These rounds concern a minibinder, a small designed protein of 68 residues, and its target, a hemerythrin-like domain-containing protein from a Chloroflexota bacterium. The effect of each sequence change is inferred from how a structure prediction model judges the interface, so structures and outcomes alike are computed, not measured.

Target sequence: MGLPRFVWQDAYSTGIPEVDMQHRMLFQEVNRLADVLDAGSAISLRDLNGSLAFLRYYAEWHFGREEQLFEERADNPKHPLLCANRRAHAFFIRLATKWYRRYLDLRRQNASSVEIRKFALDLYYELVDWIENHVLQVDRRAAALCKTCPLHGA

Starting design: MSIEEIFKKAMAPMKKVIEAIDKLEADDDDDDDDDDDEIEEKQKKLFDKLYKKLEDLIKELREIRKKQ

The two are predicted to dock like this:
């Protein structure tokens, strides 16, 4: 039985289509990491390069666009839910730095396929936990504050 | 074009970028600091191309929302 995959559900929707599209892309990348882990072959660090680049570049781009959208549309950009959203994003960036440093350590050590698989599994589960909790608990609530903007779509 | 169709269009360039990054040859010169900077620059350029395609799709999403 393979690792769990995200399947898009209405419960994940923020009501903002571009945010939902970007979240669905996050889900598909985590599912791709699950595919790598489930393939049954030995895992190399090369097999993880896409996941690590995703953490370094795509997630930051997505957070930047989401925060800009919320800042431009919310009546109170200092609302606690918007502040919690920004803090969650900052925390994720620190996690991404931690994972990248661990990747570099494994490369320097010429880590075994067993150690690399353990790293990839730990990464997968931490990503699933963070993304699911963030989408359901933080992004959806923050987006609701931005739907009342009278100039939406302008 | 439906919102589902736009998402499917976004996934094609995403997959291409990830595949290209997986194939970058870090192990040919993995001890050379200049090569690490070159790999990082190549990664950034790949994601910049992705972002441009996604921004076009976001414009399409916004046009659909305006018509509703």
């Amino acid at each position: 039985m393979g690792l769990p995959r995200f399947v898009w559900q209405d419960a994940y929707s923020t009501g903002i289509p571009e945010v939902d599209m970007q979240h669905r892309m996050l889900f598909q990348e985590v599912n791709r990491l699950a595919d790598v882990l489930d393939a049954g072959s030995a895992i190399s660090l090369r097999d993880l390069n896409g996941s690590l680049a995703f953490l370094r570049y795509y997630a930051e781009w997505h957070f930047g666009r989401e925060e800009q959208l919320f800042e431009e549309r919310a009546d109170n950009p200092k609302h606690p839910l918007l502040c919690a959203n920004r803090r969650a994003h900052a925390f994720f960036i620190r996690l991404a730095t931690k994972w990248y440093r661990r990747y570099l350590d494994l490369r320097r050590q010429n880590a075994s396929s067993v150690e690399i698989r353990k790293f990839a599994l730990d990464l997968y589960y931490e990503l699933v936990d963070w993304i699911e909790n963030h989408v359901l608990q933080v992004d959806r609530r923050a987006a609701a504050l931005c739907k009342t903007c009278p100039l939406h779509g302008a | 074009m439906s919102i589902e169709e736009i998402f499917k269009k976004a996934m094609a360039p995403m997959k291409k970028v990830i595949e290209a990054i997986d194939k970058l040859e870090a192990d040919d010169d993995d001890d050379d600091d200049d090569d690490d900077d070159e790999i990082e620059e190549k990664q950034k350029k790949l994601f910049d191309k992705l972002y441009k395609k996604l921004e076009d799709l976001i414009k399409e999403l916004r046009e659909i929302r305006k018509k509703q």

How does the starting design sit? In the model, two binder helices joined by an acidic loop lie against helices of the target. Binder Phe7, Ala10, Met11, Met14 and Ile18 line helix 1 and meet target Arg24, Met25, Glu29 and their neighbors. On helix 2, binder Phe47 packs among target Ala53, Phe54, Tyr57 and Tyr58, while Tyr51, Leu54, Ile58 and Leu61 continue towards Trp61, Met21 and Pro17. Around this greasy core lie charge pairs: binder Glu4 with target Arg24, Asp36 with Arg107, Glu40 with Arg56, Glu55 with Arg65, and Arg62 with Glu18. This design is the first baseline. Each round tests mutations on the current baseline, which changes only when a variant is predicted to be better.

## Round 1: positions 18, 25 and 51

What do p.Ile18Val, p.Glu25Gln and p.Tyr51Ala, made together, do to binding?

They weaken it, by prediction, and the baseline stays. Tyr51, on helix 2, packs on target Tyr58 and Trp61, and its side chain hydrogen-bonds to the backbone of Tyr57 and Tyr58. Ala51 keeps only the Trp61 contact. Val18 merely grazes Glu29 and Arg32 and loses Gly50, while Gln25 gains Asn49. The smaller side chains at 18 and 51 probably cost contact, but the trio can't be separated here.

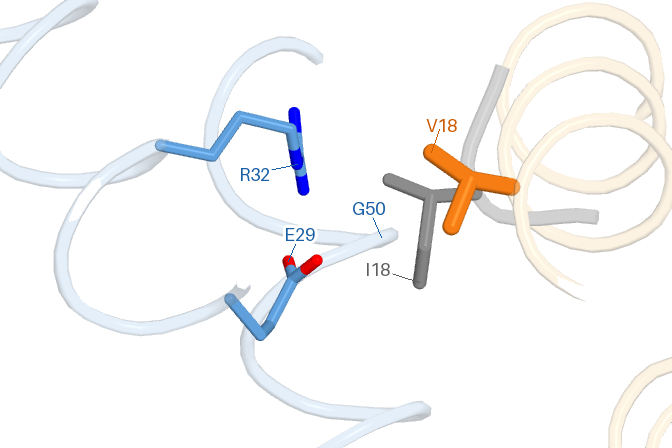
Close-up of p.Ile18Val, with target Glu29, Arg32 and Gly50; the old side chain is gray, the new one orange and the target's residues blue. Here and below, any dashes link polar atoms that lie close in one sampled model; the description keeps to bonds found in a majority of the models.

## Round 2: positions 21 and 22

Is the pair p.Ile21Val and p.Asp22Asn an upgrade?

Yes, a predicted upgrade, and it becomes the new baseline. Both residues lie at the end of helix 1. Asp22 only grazes target Arg46, Asn49 and Gly50; Asn22 hydrogen-bonds to the backbone of Gly50. Val21 keeps Asn49 but exchanges Ala53 for Gly50. A neutral polar side chain suits an exposed backbone, which may explain the gain, though the two mutations are untested apart.

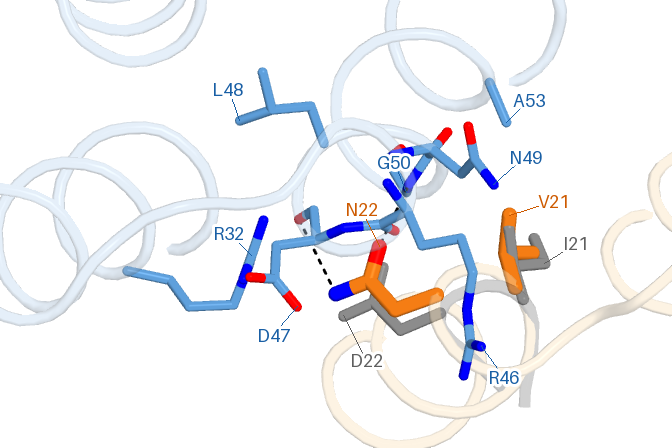
Close-up of p.Asp22Asn and p.Ile21Val, with target Arg46, Asn49, Gly50 and Ala53.

## Round 3: positions 25, 36 and 58

In the computational model, do p.Glu25Gln, p.Asp36Met and p.Ile58Gly together tighten or loosen the complex with the target?

Neither; the modelled complex scores about the same, and the baseline stays. Two salt bridges go: Glu25 with target Arg46 and Asp36 with Arg107. Gln25 still packs on Arg46, and Met36 packs on Leu104 and Arg107. On helix 2, Ile58 packs on Glu18 and Met21, whereas Gly58, with no side chain, just brushes Glu18. The contacts alone would suggest a loss, so they don't explain the steady result.

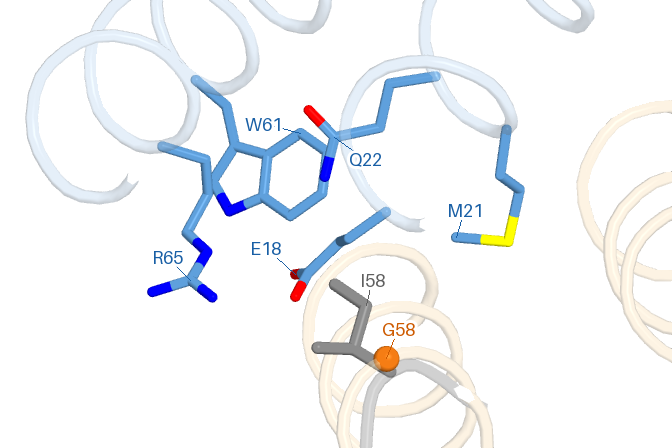
Close-up of p.Ile58Gly, with target Glu18, Met21, Trp61 and Arg65.

## Round 4: positions 7 and 54

Is there any binding benefit from p.Phe7Glu with p.Leu54Tyr?

No predicted benefit, and no harm; the baseline stays. Phe7, on helix 1, packs on target Pro17, Met21 and Arg24. Glu7 drops Pro17 and pairs with Arg24, but sits near the like charge of target Asp20, and binder Glu4 loses its own bridge to Arg24. Tyr54, on helix 2, keeps Met25 and Trp61 and adds Met21 and Tyr58. One plausible reading is that gains and losses offset each other.

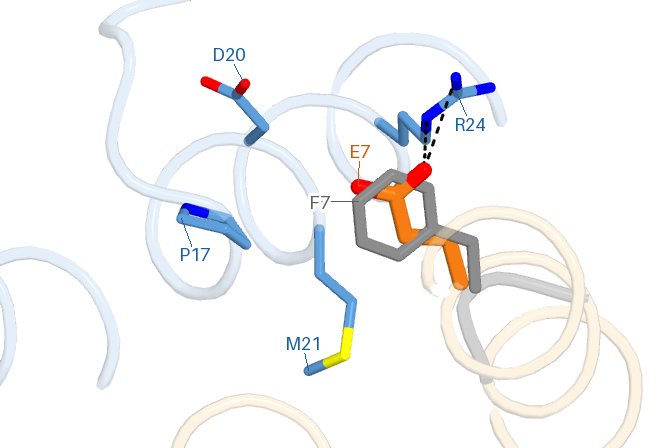
Close-up of p.Phe7Glu, with target Pro17, Asp20, Met21 and Arg24.

## Round 5: positions 10, 40 and 55

Label the variant carrying p.Ala10Arg, p.Glu40Trp and p.Glu55Ile as gain, loss or neutral with respect to binding.

Loss, and a large one by prediction; the baseline stays. The model finds no placement it trusts, so the new side chains have no contacts worth reading. In the baseline, Ala10 packs on target Met21, Glu40 pairs with Arg56 and hydrogen-bonds to Tyr100, and Glu55 grazes Trp61 and Arg65. The variant removes two negative charges facing arginines and sets a large positive one beside a methionine, a likely mismatch, though no single mutation can be blamed.

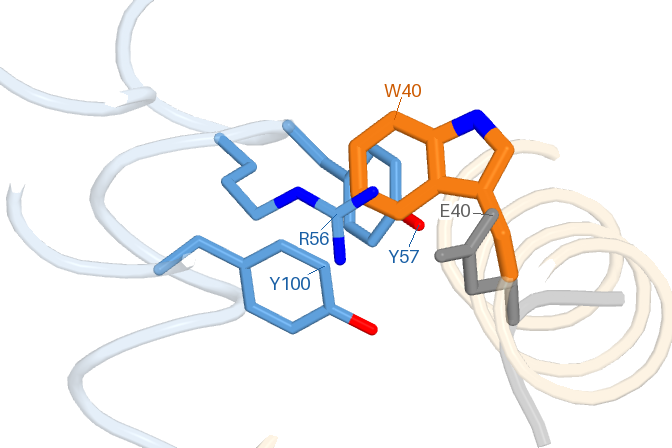
Close-up of p.Glu40Trp, laid onto the earlier design's pose, with target Arg56, Tyr57 and Tyr100.

## Round 6: positions 36 and 47

Would the variant with p.Asp36Glu and p.Phe47Lys be preferred over the baseline for engaging the target?

No; the baseline is predicted to bind far better, and it stays. Again the model can't settle the complex with any confidence. Phe47, on helix 2, packs among target Ala53, Phe54, Tyr57 and Tyr58. Lysine puts a charge into that largely greasy, aromatic setting, which is the likelier problem, since Glu36 keeps the negative charge that Asp36 offers Arg107. The pair isn't tested separately, however.

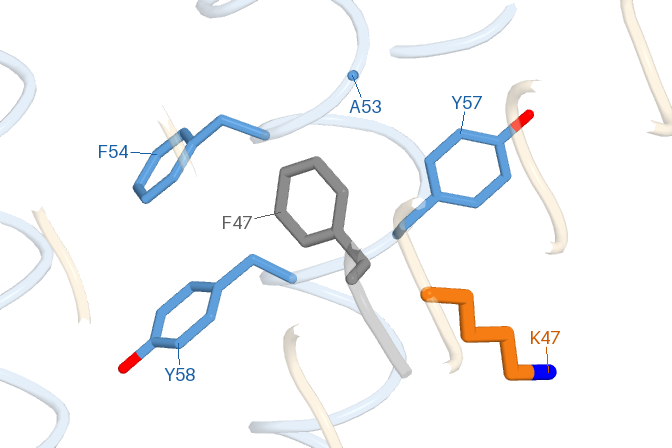
Close-up of p.Phe47Lys, laid onto the earlier design's pose, with target Ala53, Phe54, Tyr57 and Tyr58.

## Round 7: positions 25 and 65

What do p.Glu25Ala and p.Arg65Lys do to binding?

Nothing notable; predicted binding holds steady, and so does the baseline. Ala25, in the loop, loses the salt bridge to target Arg46 but still packs on it and on Asn49. Arg65, near the end of helix 2, sits close to the like charge of target Arg73. Lys65 gains Pro17 but remains positive, so that apparent repulsion is still there.

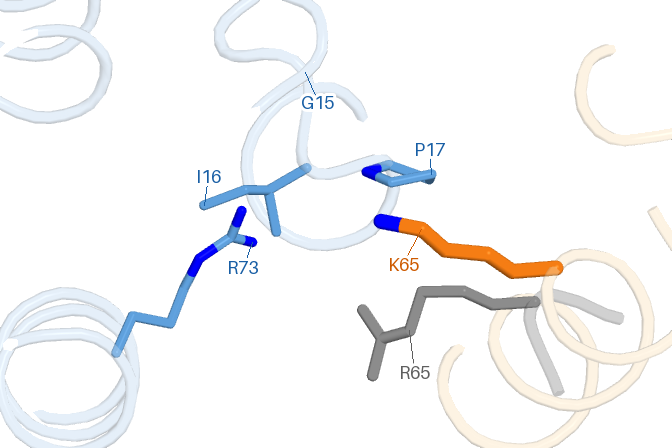
Close-up of p.Arg65Lys, with target Gly15, Ile16, Pro17 and Arg73.

## Round 8: positions 36 and 61

Is the combination of p.Asp36Asn and p.Leu61Ala an upgrade?

No, a predicted downgrade, and the baseline stays. Asn36 gives up the salt bridge with target Arg107 for hydrogen bonds to Arg107 and Tyr100. Leu61, on helix 2, packs on Pro17 and Glu18, while Ala61 holds no steady contact. Phe7 and Ala10 also lose some of their packing on the target. Alanine's small size may leave the Pro17 end poorly covered, but the mutations come as a pair.

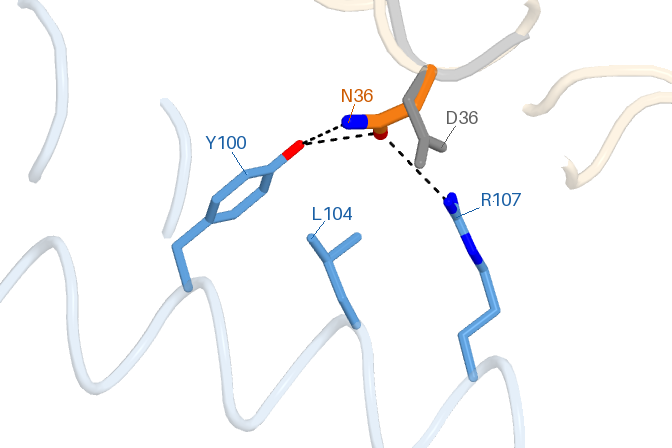
Close-up of p.Asp36Asn, with target Tyr100, Leu104 and Arg107.

## Round 9: positions 6, 11 and 18

In the computational model, do p.Ile6Val, p.Met11Tyr and p.Ile18Asn tighten or loosen the complex with the target?

Neither; it's about the same, and the baseline stays. All three lie on helix 1. Ile6 only brushes Met21, and Val6 loses even that. Tyr11 keeps Gln28 but loses Arg24, Met25 and a hydrogen bond from the binder's backbone to Gln28. Asn18 gives up Glu29, Gly50 and Phe54, yet packs on Arg32 and hydrogen-bonds to it. That polar pairing may offset some of the lost contact.

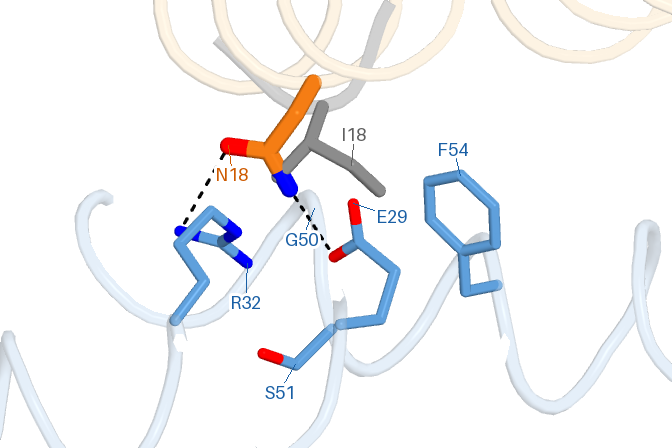
Close-up of p.Ile18Asn, with target Glu29, Arg32, Gly50 and Phe54.

## Round 10: positions 4 and 40

Is there any binding benefit from p.Glu4Met plus p.Glu40Asp?

No benefit and no harm, the model predicts, so the baseline stays. Met4, on helix 1, loses the salt bridge to target Arg24 and just grazes it. Asp40, on helix 2, keeps both the salt bridge to Arg56 and the hydrogen bond to Tyr100, though the shorter side chain no longer packs on Arg56. Keeping the negative charge at 40 probably helps preserve the fit.

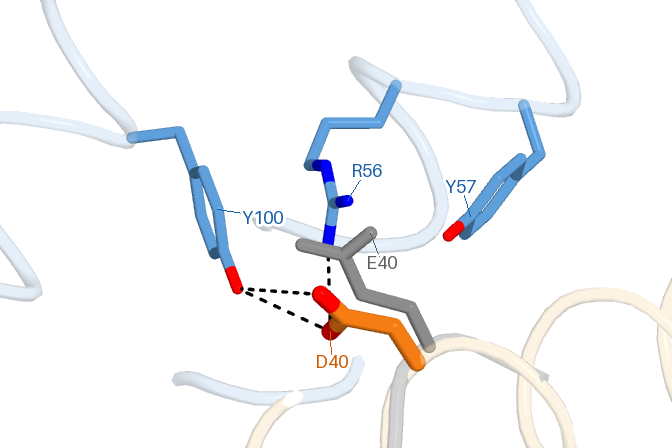
Close-up of p.Glu40Asp, with target Arg56, Tyr57 and Tyr100.

## Round 11: positions 47, 55 and 62

Label the p.Phe47Tyr, p.Glu55Asp and p.Arg62Tyr variant as gain, loss or neutral with respect to binding.

Loss, by prediction; the baseline stays. The direct contacts look healthy. Tyr47 keeps all four of Phe47's partners and adds a hydrogen bond to the backbone of target Phe54, and Asp55 forms a salt bridge with Arg65. Tyr62 replaces a salt bridge to Glu18 with a hydrogen bond. Elsewhere, Phe7 loses Pro17 and Met21, and Ala10 loses Met21. Those losses fit the result, but the contacts don't show which mutation causes them.

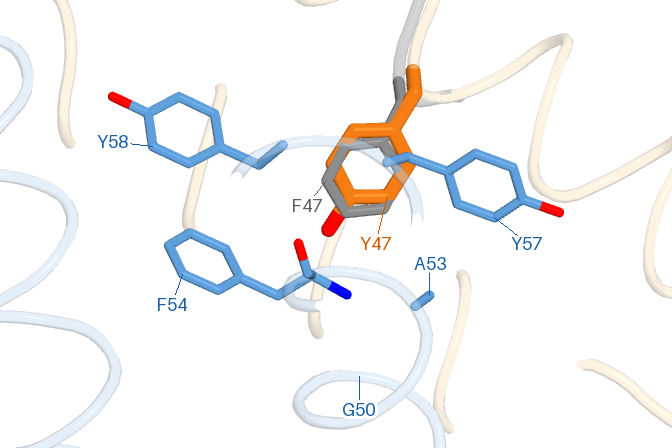
Close-up of p.Phe47Tyr, with target Ala53, Phe54, Tyr57 and Tyr58.

## Round 12: positions 7 and 18

Would the variant with p.Phe7Thr and p.Ile18Val be preferred over the baseline for engaging the target?

No; neither is predicted to bind better, and the baseline stays. Thr7 loses target Pro17 but keeps Met21 and Arg24. Val18 loses Phe54 but keeps Glu29, Arg32 and Gly50. Both new side chains are smaller yet hold most of their neighbors, which probably explains the small effect.

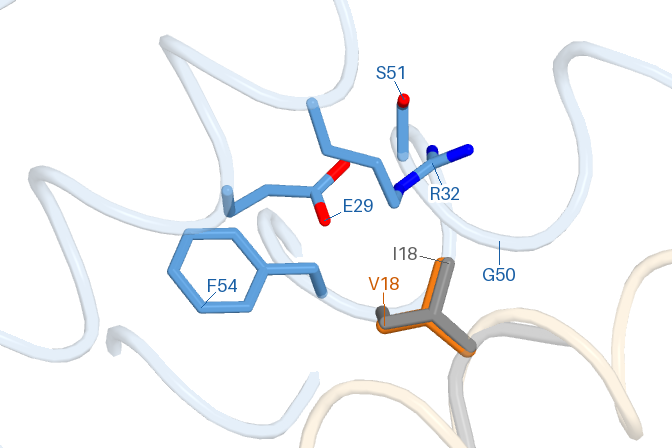
Close-up of p.Ile18Val, with target Glu29, Arg32, Gly50 and Phe54.

## Round 13: positions 7, 43 and 65

What do p.Phe7Ile, p.Gln43Ile and p.Arg65Glu do to binding?

They strengthen it, by prediction, and this variant becomes the new baseline. Ile7 keeps target Met21 and Arg24 without Pro17. Ile43, on helix 2, packs on Tyr57 as Gln43 does. Glu65 packs on Pro17 and no longer sets a positive charge near Arg73. Removing that like charge is a plausible contributor, but the three mutations share the credit.

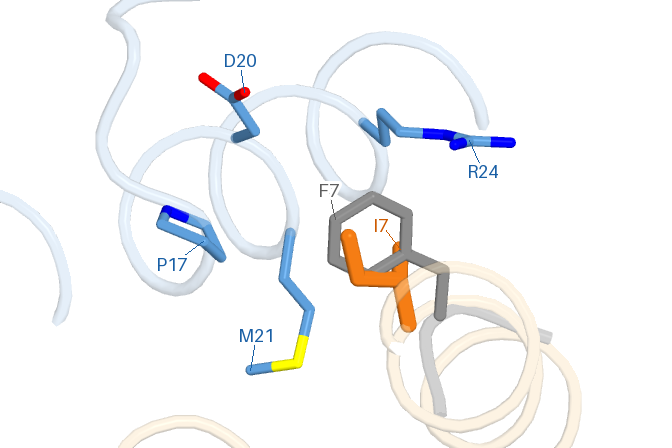
Close-up of p.Phe7Ile, with target Pro17, Asp20, Met21 and Arg24.

## Round 14: positions 4, 24 and 54

Is the trio p.Glu4Ile, p.Leu24Ile and p.Leu54Ile an upgrade?

No, more of a sidegrade in the model; the baseline stays. Ile4 loses the salt bridge to target Arg24 and only skims it. Position 24, in the loop, has no steady target contact before or after. Ile54 keeps Met25 and Trp61 but loses Met21, which binder Leu57 now meets. Leucine and isoleucine are similarly greasy, so a small effect at 54 is unsurprising.

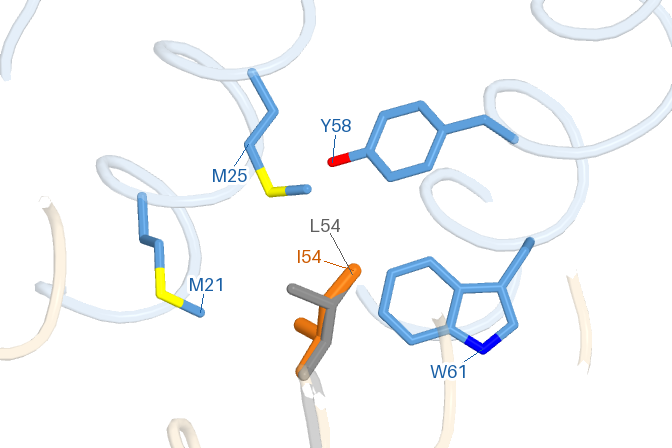
Close-up of p.Leu54Ile, with target Met21, Met25, Tyr58 and Trp61.

## Round 15: positions 18, 26 and 51

In the computational model, do p.Ile18Val, p.Ala26Lys and p.Tyr51Ala tighten or loosen the complex with the target?

Neither; the predicted result is about the same, and the baseline stays. Val18 keeps target Arg32 and Gly50 and adds Glu29. Lys26, in the loop, comes near the like charge of Arg107. Ala51 again loses Tyr58 and the hydrogen bonds to the backbone of Tyr57 and Tyr58. Glu55 swaps its salt bridge with Arg65 for a hydrogen bond to Trp61. That new bond may compensate in part, but the contacts don't fully explain why Ala51 is tolerated here.

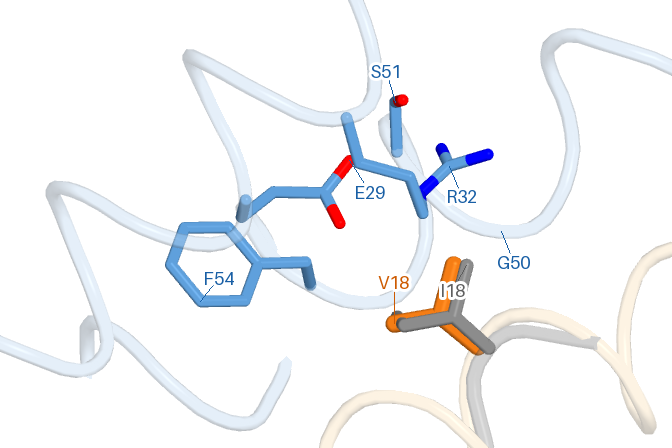
Close-up of p.Ile18Val, with target Glu29, Arg32, Gly50 and Phe54.

## Round 16: positions 1 and 62

Is there any binding benefit from p.Met1Pro and p.Arg62Lys?

No predicted benefit, no harm; the baseline stays. Position 1 has no steady target contact with either residue. Lys62, on helix 2, loses Arg62's salt bridge with target Glu18 and still sits near the like charge of Arg65. That bridge may add little overall, as its loss brings no clear penalty.

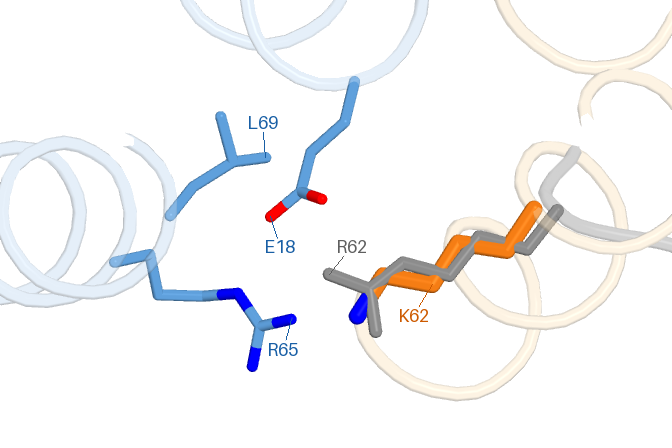
Close-up of p.Arg62Lys, with target Glu18, Arg65 and Leu69.

## The final design

Which design stands at the end? The round 13 variant is the overall best, and it is predicted to be better than the start. It carries p.Phe7Ile, p.Ile21Val, p.Asp22Asn, p.Gln43Ile and p.Arg65Glu.

Final design: MSIEEIIKKAMAPMKKVIEAVNKLEADDDDDDDDDDDEIEEKIKKLFDKLYKKLEDLIKELREIEKKQ

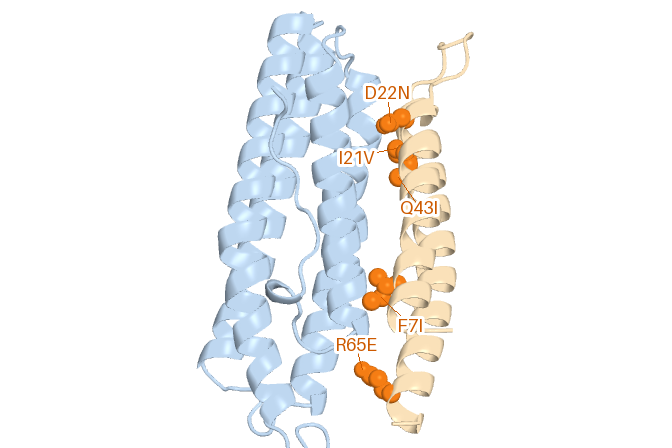
The whole final complex, with the target pale blue, the binder pale orange and the side chains that differ from the start shown as orange spheres.

## What this target wants from a binder

Which positions carry the interface? The predictions favor a greasy stripe along both helices. Position 47 wants an aromatic side chain among target Ala53, Phe54, Tyr57 and Tyr58: tyrosine keeps phenylalanine's contacts, though its variant scores worse, and lysine appears in a variant that fails badly. Leucine at 61 covers Pro17 and Glu18, and alanine there accompanies a loss. Positions 7, 18, 54 and 58 tolerate several changes, and Tyr51 gives mixed evidence.

Where does charge belong? The target presents many arginines, so acidic side chains suit the rim: 40 facing Arg56, 36 facing Arg107, 4 facing Arg24 and 25 facing Arg46. Position 40 tolerates aspartate, while tryptophan there belongs to a failed trio. The bridges at 4 and 25 look dispensable, and methionine at 36 is tolerated too. Asparagine at 22 suits the backbone of Gly50.

What is best avoided? The predictions advise against a charge in the aromatic patch around 47, and against arginine at 10 beside Met21, though both warnings come from combined mutations. A positive residue at 65, near Arg73, also looks less favorable than glutamate, with the same caution.